Engineer: The target is L-rhamnose mutarotase from Victivallis. Its site is mostly helices and loops, and the binder is an antibody Fv.

Target: MRNAFLLKLRPGCAEEYRRRHAAIWPDMLRALRNAGVADYTIWLDSRSGTLFAQRIVAAPERLDALRRDPVFQRWQESMAELLEPDPDGCGPSTVPLEELFHLD

Starting heavy and light chains: VH: QVQLVQSGGGLVQPGGSLRVSCAASGFKYRILRMDWVRQAPGKGFEWVGRSFAFLGEVTTEYAASVRGRFTISRHTSEDLLYLELNTVKTEDTAVYFCARDIFKIPPGSSGYTLIEIWGQGTMVTVSS VL: DIQMTQSPSSVSASVGDRVIITCRASQGVRNFLAWYQQKPGRAPRLLIYDASNLQSGVPSRFSGRGSGTEFTLTINSLQPEDFATYYCQQDYSAPLTFGGGTKVEIK

Modelled complex:
């Protein structure tokens, strides 16, 4: 199942965001694979600072296990300083997206 | 400077309720992960629970000894974390700590360093 | 649950001594093992994270080794400020668990 959402970078953080993902921790890649996450792509609209993330998710309950994975939590904590926070909630601002069309 | 300042606690009767608070200050971004840990007088540590916020959701986990009786919650506008102790037992008597790990990636680094911060502790005494 | 067994439970030592504390996990925890120092009435202080990484501001006389199930904390030349209780802790899986502690006392 495809899953997508938006995030927002803080101003001036695009290059550091790119650099950290280019050097993503091997344990973080392992955590994603173990959770059944595949085809994970993050796109940037450089004018707005909007990040578009898309991934294939094997099962929702495996994402629950990922959220409890200590490596996943460490990675997200390390990255939070680059992202705009959610003004009304906890953690980075996020906008879930609805899939309207897909062609195999 | 970053710190965690705790408040609340005190004396409570068995079966009663109280709340311990943990306020974060000096942080540049909102707290994603926070733990509660307790230490009974003269004893070692027991993990109580964890709160983790990601993608608009908060995941909580609890030790078996407190599950169903204790609740971790957040007040997002004030960077406050709460531990609500309900249906307390004498074995819940302890100093309660909040703690946070910050895994920071230094500029130009592929690794990380850790900044760990503990609150000062809050005594909870459960006694008749 | 992963049980953490720490030894010795106490040690009497003199300034300048080398102190070694061991910690064993009932299941593998990879390198997700931390060492803490606690003085009476205080919150614990992190010394070592990920089994061997020295926390900033911690003296180099402290070192950690191990992975999987067997870990050690070494204090190479004990100083007066090192008389405290030491704990290991795993963060590999919930519930997080701690060793029973090692009290380092002045001889």
């Amino acid at each position: 199942m495809r899953n997508a959402f938006l995030l927002k970078l803080r101003p001036g953080c695009a290059e550091e965001y790119r650099r950290r993902h280019a050097a993503i921790w091997p344990d973080m890649l392992r955590a994603l694979r173990n959770a059944g996450v595949a085809d994970y792509t993050i796109w940037l609209d450089s004018r707005s600072g909007t990040l578009f993330a898309q991934r294939i998710v094997a099962a929702p309950e495996r994402l629950d296990a990922l959220r409890r994975d200590p490596v996943f939590q460490r990675w997200q904590e390390s990255m939070a300083e680059l992202l705009e926070p959610d003004p009304d909630g906890c953690g980075p601002s996020t906008v879930p997206l609805e899939e309207l069309f897909h062609l195999d | 400077q970053v710190q965690l300042v705790q408040s609340g606690g005190g004396l409570v009767q068995p079966g009663g309720s109280l709340r311990v608070s943990c306020a974060a200050s000096g942080f540049k971004y909102r707290i994603l992960r926070m733990d509660w840990v307790r230490q009974a007088p003269g004893k070692g540590f027991e993990w109580v629970g964890r709160s983790f916020a990601f993608l608009g959701e908060v995941t909580t986990e609890y030790a078996a000894s407190v599950r169903g009786r204790f609740t971790i919650s957040r007040h997002t506008s004030e960077d406050l974390l709460y531990l609500e102790l309900n249906t307390v037992k004498t074995e819940d008597t302890a100093v309660y700590f909040c703690a946070r790990d910050i895994f920071k990636i230094p500029p130009g680094s592929s690794g990380y360093t850790l900044i760990e911060i503990w609150g000062q502790g809050t005594m909870v005494t459960v006694s008749s | 649950d992963i049980q953490m067994t720490q030894s010795p439970s106490s040690v009497s030592a003199s300034v300048g001594d080398r102190v070694i504390i061991t910690c064993r996990a009932s299941q593998g925890v990879r390198n997700f093992l931390a060492w803490y120092q606690q003085k009476p009435g205080r919150a614990p202080r992190l010394l070592i994270y990920d089994a061997s990484n020295l926390q900033s501001g911690v003296p180099s006389r402290f070192s950690g080794r191990g992975s999987g199930t067997e870990f050690t904390l070494t204090i190479n030349s004990l100083q007066p400020e090192d008389f405290a209780t030491y704990y290991c802790q795993q963060d590999y899986s919930a519930p997080l668990t701690f060793g029973g502690g090692t009290k380092v006392e002045i001889k």

Analyst: Every structure and effect here comes from computer predictions of the interface, not from measurement. Numbering is sequential along each chain, and residues not marked heavy or light are the target's.

Engineer: Take heavy R to N at position 30 and L to M at 55. Is this mutant worse at binding than the start?

Analyst: No, it is predicted to be better, and becomes the working design. Heavy N30, in CDR-H1, gives up arginine's hydrogen bonds to the target backbone and rests against G89. Heavy M55, in CDR-H2, still touches F5 and T94, while it and heavy G56 gain backbone hydrogen bonds with C90. That pairing may explain the gain, though neither mutation is tested alone.

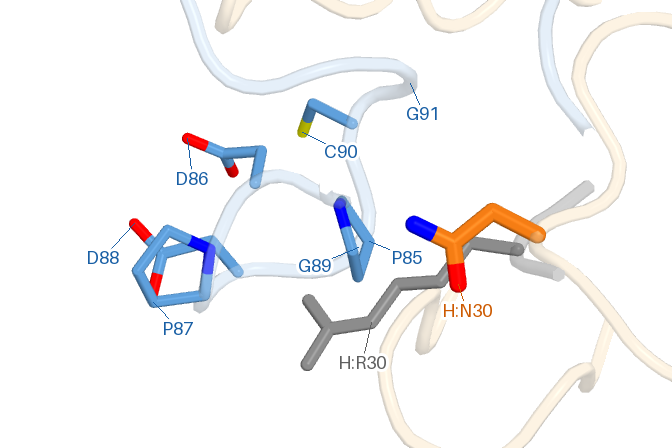
Heavy R to N at position 30 near D86 and G89, with the old side chain gray, the new orange and the target blue. Throughout, dashed lines are the polar contacts of just the one model drawn; the discussion ignores those that don't recur across predictions.

Engineer: Is binding lost with heavy G to R at position 56 and light D to E at 91?

Analyst: Yes, predicted binding declines sharply. Heavy R56 gains a salt bridge to D86 but loses the backbone bond to C90, while light E91 keeps the bridge to R74. Glycine's flexibility may be what allows that backbone bond.

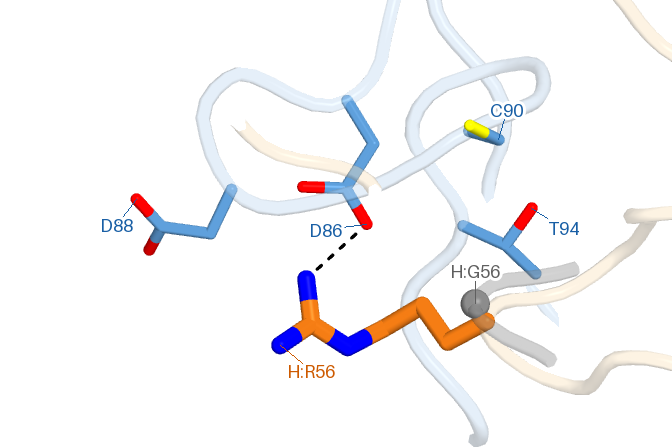
Heavy G to R at position 56, near target D86 and C90.

Engineer: How's binding affected by heavy F to W at position 54 and M to L at 55?

Analyst: Very negatively, in the prediction. The working design has heavy F54 against F72, Q76 and P92, where tryptophan may be too bulky. The mutant cannot be placed reliably, so its contacts are unknown.

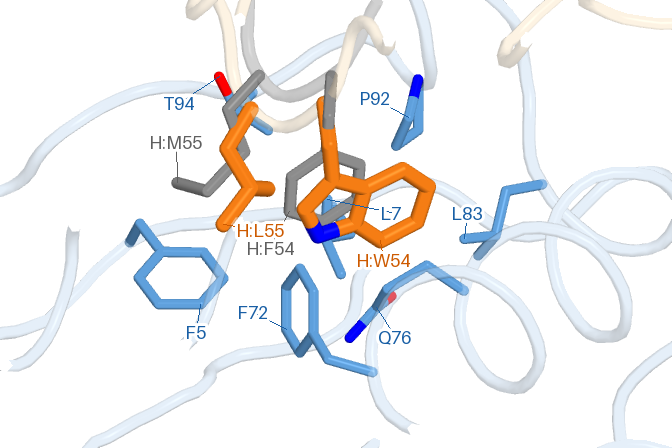
Heavy F to W at position 54 and M to L at 55, near target F5, F72 and P92.

Engineer: Heavy N to Q at position 30 with F to N at 52 would impair recognition. True?

Analyst: True, modelled recognition is badly impaired, and no dependable complex emerges. Heavy F52 normally lies against R67, F72, Q73 and Q76, a surface that small, polar asparagine probably cannot cover. Lengthening heavy N30 beside G89 could also matter.

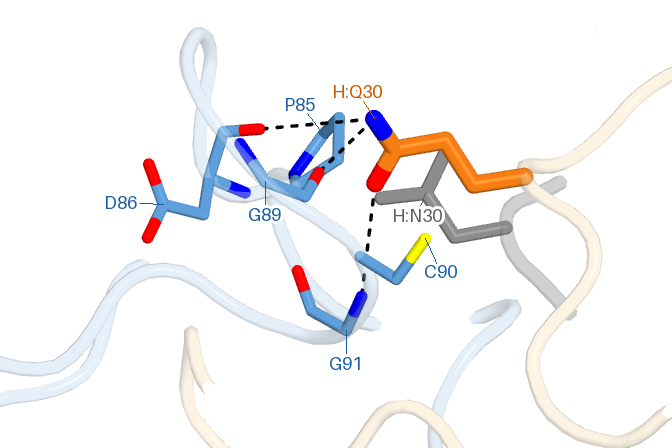
Heavy N to Q at position 30, near target P85 and G89.

Engineer: Does heavy R to N at position 33, with I to N at 102, raise, lower or preserve binding?

Analyst: It greatly lowers predicted binding. Heavy N33 adds a hydrogen bond to E77, while heavy N102, in CDR-H3, trades packing against E77 for a backbone bond to R74. The C90 pairing disappears, and the new bonds apparently don't compensate.

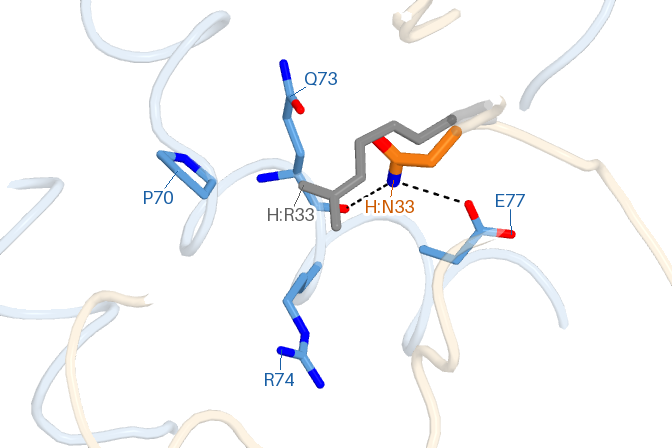
Heavy R to N at position 33, near target Q73 and E77.

Engineer: Is the mutant with heavy F to E at position 54 and G to E at 108 worse than the working design?

Analyst: Yes, it is computed to be worse. Heavy E54 gains a salt bridge to R67 and a hydrogen bond to Q76, but the P92 contact and C90 pairing go. Heavy position 108 only grazes the target either way, so the missing ring is the likelier cause.

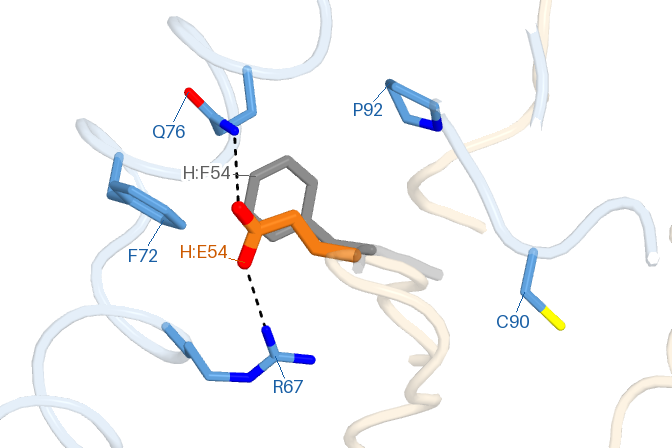
Heavy F to E at position 54, near target R67, F72 and Q76.

Engineer: Is binding lost with heavy Y to R at position 29 and L to Y at 32?

Analyst: Yes, a steep decline is expected, with no trustworthy structure to explain it. Heavy Y29 ordinarily meets E81, and heavy L32 fits among Q76, E77, A80 and G91, which tyrosine might crowd.

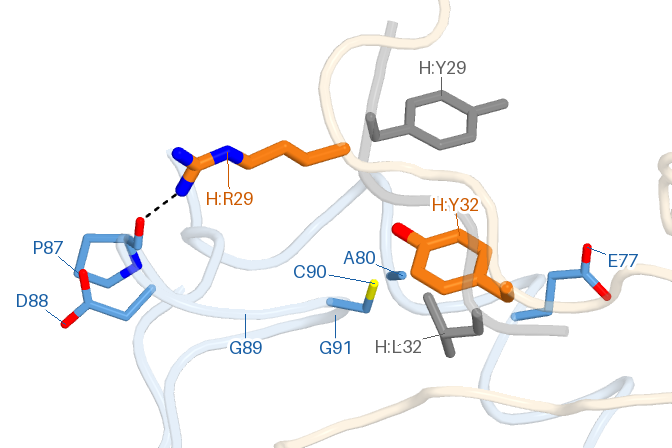
Heavy Y to R at position 29 and L to Y at 32, near target E77, A80 and G91.

Engineer: How's binding affected by heavy I to V at position 102 and light D to E at 91?

Analyst: It is predicted to suffer badly. The original residues touch E77 and bridge to R74, respectively, but the mutant's placement is uncertain. Both mutants containing light E91 fare poorly, hinting that its extra length is unwelcome, though each carries another mutation.

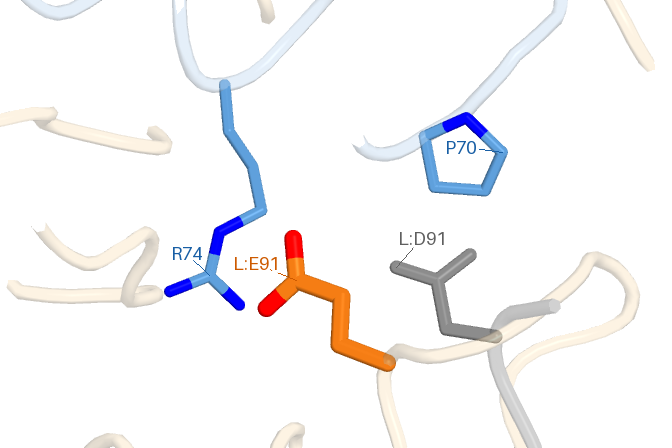
Light D to E at position 91, near target P70 and R74.

Engineer: Heavy F to Y at position 52 with A to P at 53 would impair recognition. True?

Analyst: True, predicted recognition is severely impaired. Heavy Y52 gains hydrogen bonds to R67 and Q73 but leaves F72, and heavy P53 touches G91 as well as C90. The antibody shifts and heavy M55 loses its C90 bond, perhaps because the hydroxyl or rigid proline reshapes the loop.

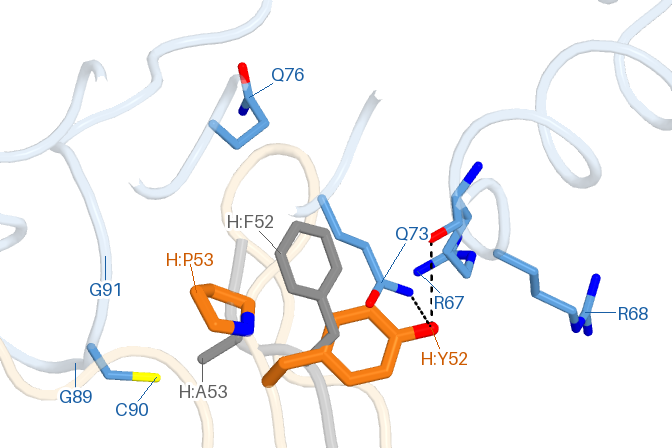
Heavy F to Y at position 52 and A to P at 53, near target R67, Q73 and C90.

Engineer: Does heavy S to Q at position 110, with light R to Q at 30, raise, lower or preserve binding?

Analyst: It lowers modelled binding drastically. Heavy S110 only skims the target. Light R30 sits near the like-charged target R30 but forms a salt bridge to D27, which glutamine cannot do. Without a reliable mutant structure, that explanation is tentative.

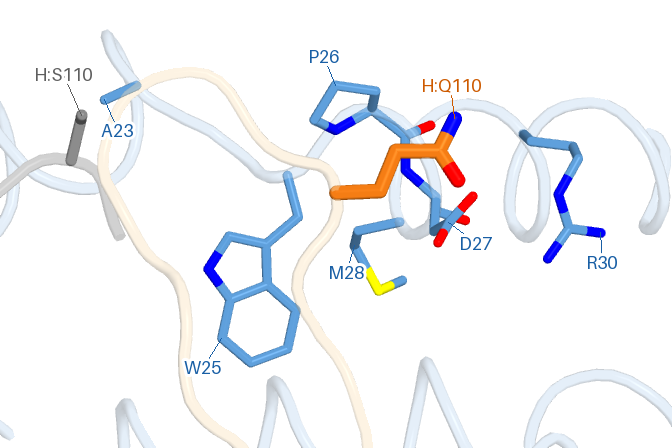
Heavy S to Q at position 110, overlaid on the working design's pose near target A23 and W25.

Engineer: Is the mutant with heavy Y to V at position 29 and M to F at 55 a worse binder?

Analyst: Yes, far worse by prediction. Heavy V29 loses touch with E81, and heavy F55 still meets F5 and T94 but drops the C90 bond. Either loss could contribute.

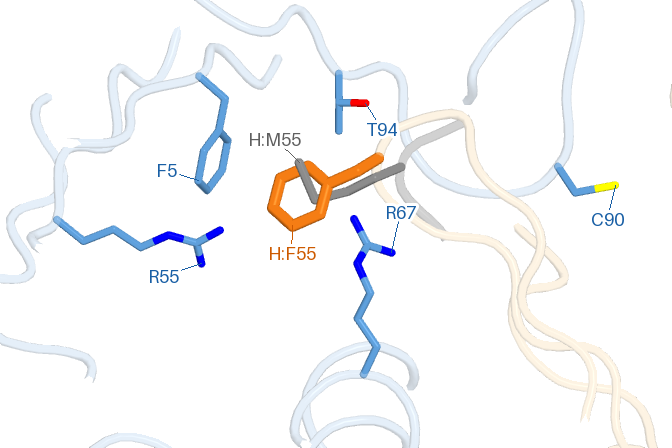
Heavy M to F at position 55, near target F5, C90 and T94.

Engineer: Is binding lost with heavy M to Y at position 55 and T to S at 59?

Analyst: Yes, computed binding declines. Again a ring at heavy 55 keeps the packing without the C90 pairing. Heavy S59 also loses threonine's hydrogen bond and packing with R67.

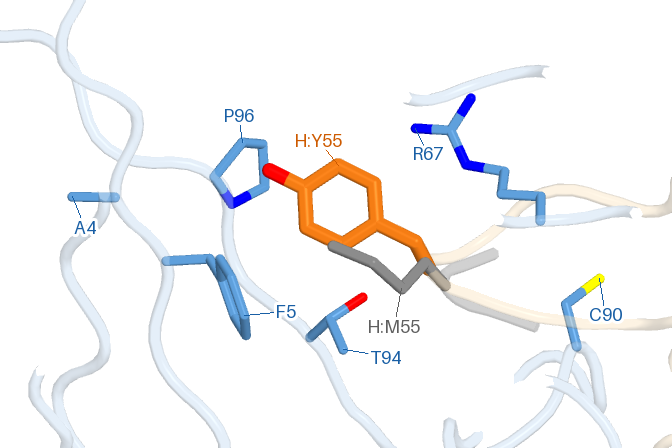
Heavy M to Y at position 55, near target F5, C90 and T94.

Engineer: How's binding affected by heavy F to A at position 54 and Y to N at 112?

Analyst: Negatively, as modelled. Heavy A54 hardly reaches the target, heavy N112 loses tyrosine's contact with W25, and heavy M55 loses its C90 bond. Removing both rings probably leaves hydrophobic surface uncovered.

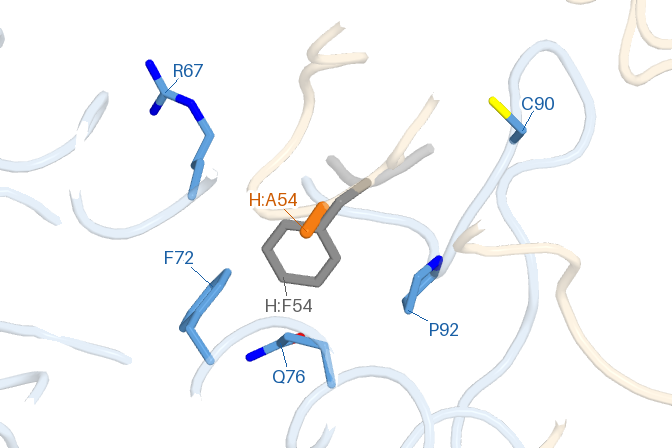
Heavy F to A at position 54, near target F72, Q76 and P92.

Engineer: Heavy T to V at position 59 with D to Y at 101 would impair recognition. True?

Analyst: True, recognition is expected to weaken. Heavy V59 has no hydroxyl to bond with R67 and touches R68 instead. Heavy position 101 stays at the fringe of E77, while the bonds from heavy R33 to Q73 and heavy M55 to C90 vanish.

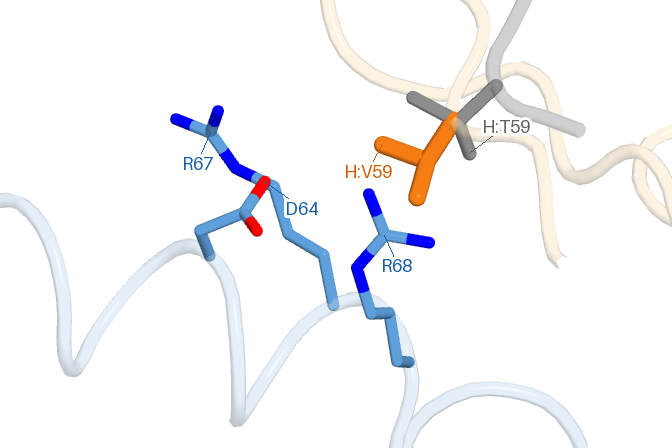
Heavy T to V at position 59, near target R67 and R68.

Engineer: Does heavy R to T at position 33, with D to F at 101, raise, lower or preserve binding?

Analyst: It raises predicted binding, and both mutations join the working design. Heavy T33 removes a positive charge beside R74 and adds a hydrogen bond to E77, and heavy E61 gains a salt bridge to R68. Heavy N33 offers similar chemistry, but here the C90 pairing and heavy I102 remain, which may be the difference. Heavy F101 makes no lasting contact, though it could act indirectly.

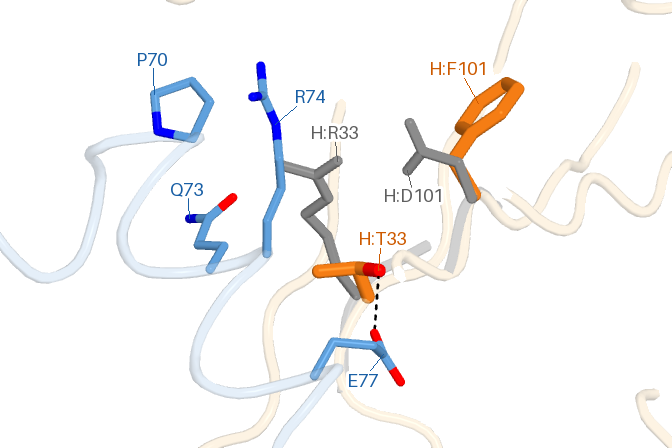
Heavy R to T at position 33 and D to F at 101, near target R74 and E77.

Engineer: Is the mutant with heavy R to D at position 50 and T to N at 59 worse than that working design?

Analyst: Yes, it is predicted to be much worse. Heavy D50 loses the hydrogen bond to Q73, and heavy N59 the one to R67. Heavy F54 also lets go of R67 and P92, suggesting that CDR-H2 loosens.

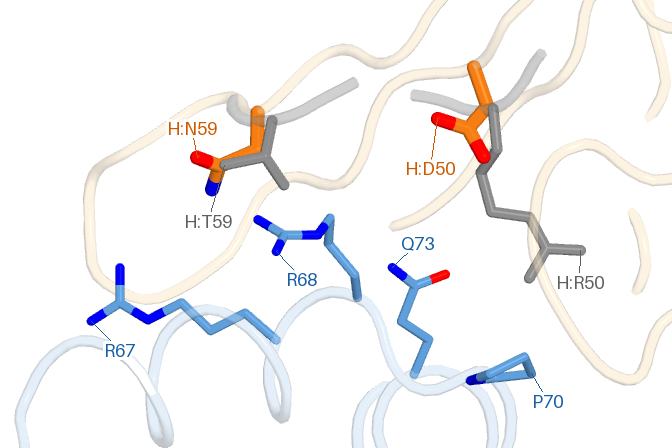
Heavy R to D at position 50 and T to N at 59, near target R67 and Q73.

Engineer: Is binding lost with light F to Y at position 32 and D to N at 91?

Analyst: No, a gain is predicted, and both are kept. Light Y32, in CDR-L1, retains its packing against D27, V71 and R74 and adds a hydrogen bond to D27. Light N91, in CDR-L3, replaces the R74 salt bridge with a hydrogen bond, so charge there seems dispensable in this combination.

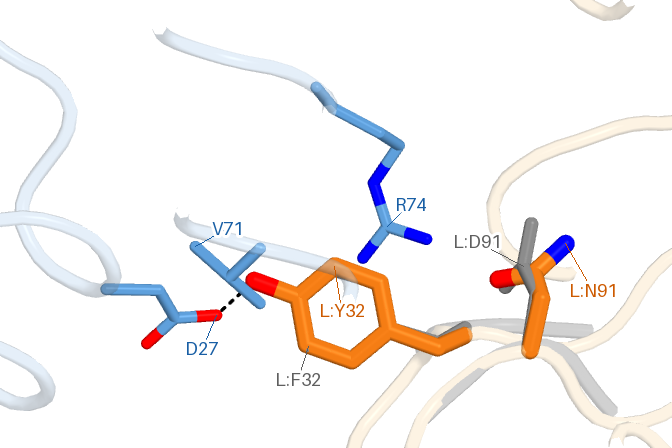
Light F to Y at position 32 and D to N at 91, near target D27, V71 and R74.

Engineer: Which design is best overall?

Analyst: The one with heavy N30, T33, M55 and F101 and light Y32 and N91. It is predicted to bind far better than the start, with a confidently modelled interface.

Its sequence: VH: QVQLVQSGGGLVQPGGSLRVSCAASGFKYNILTMDWVRQAPGKGFEWVGRSFAFMGEVTTEYAASVRGRFTISRHTSEDLLYLELNTVKTEDTAVYFCARFIFKIPPGSSGYTLIEIWGQGTMVTVSS VL: DIQMTQSPSSVSASVGDRVIITCRASQGVRNYLAWYQQKPGRAPRLLIYDASNLQSGVPSRFSGRGSGTEFTLTINSLQPEDFATYYCQQNYSAPLTFGGGTKVEIK

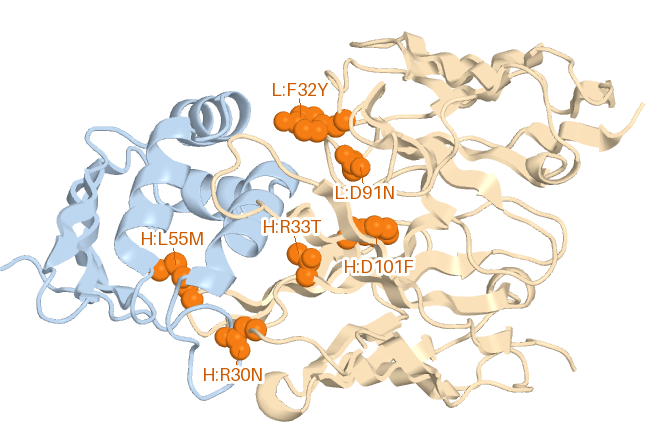
The final complex, with the target pale blue, the binder pale orange and the mutated side chains as orange spheres.

Engineer: What does this target want from a binder?

Analyst: The mutations come in pairs, so single-position preferences are inferences. The predictions favor phenylalanines at heavy 52 and 54 against F72 and Q76, with heavy M55 and G56 pairing with the C90 backbone. Around these, they favor hydrogen bonds from heavy T33 to E77, heavy R50 to Q73 and heavy T59 to R67, with compact heavy N30 and aliphatic heavy L32 beside G91. Light Y32 and N91 supply a ring and polar groups for D27 and R74. Heavy R100 and K104, never varied, supply positive charge for E77 and E81.

The predictions argue against resizing those phenylalanines, putting rings at heavy 55 or lengthening light 91. They also disfavor new polar bonds that come at the cost of packing or the C90 pairing.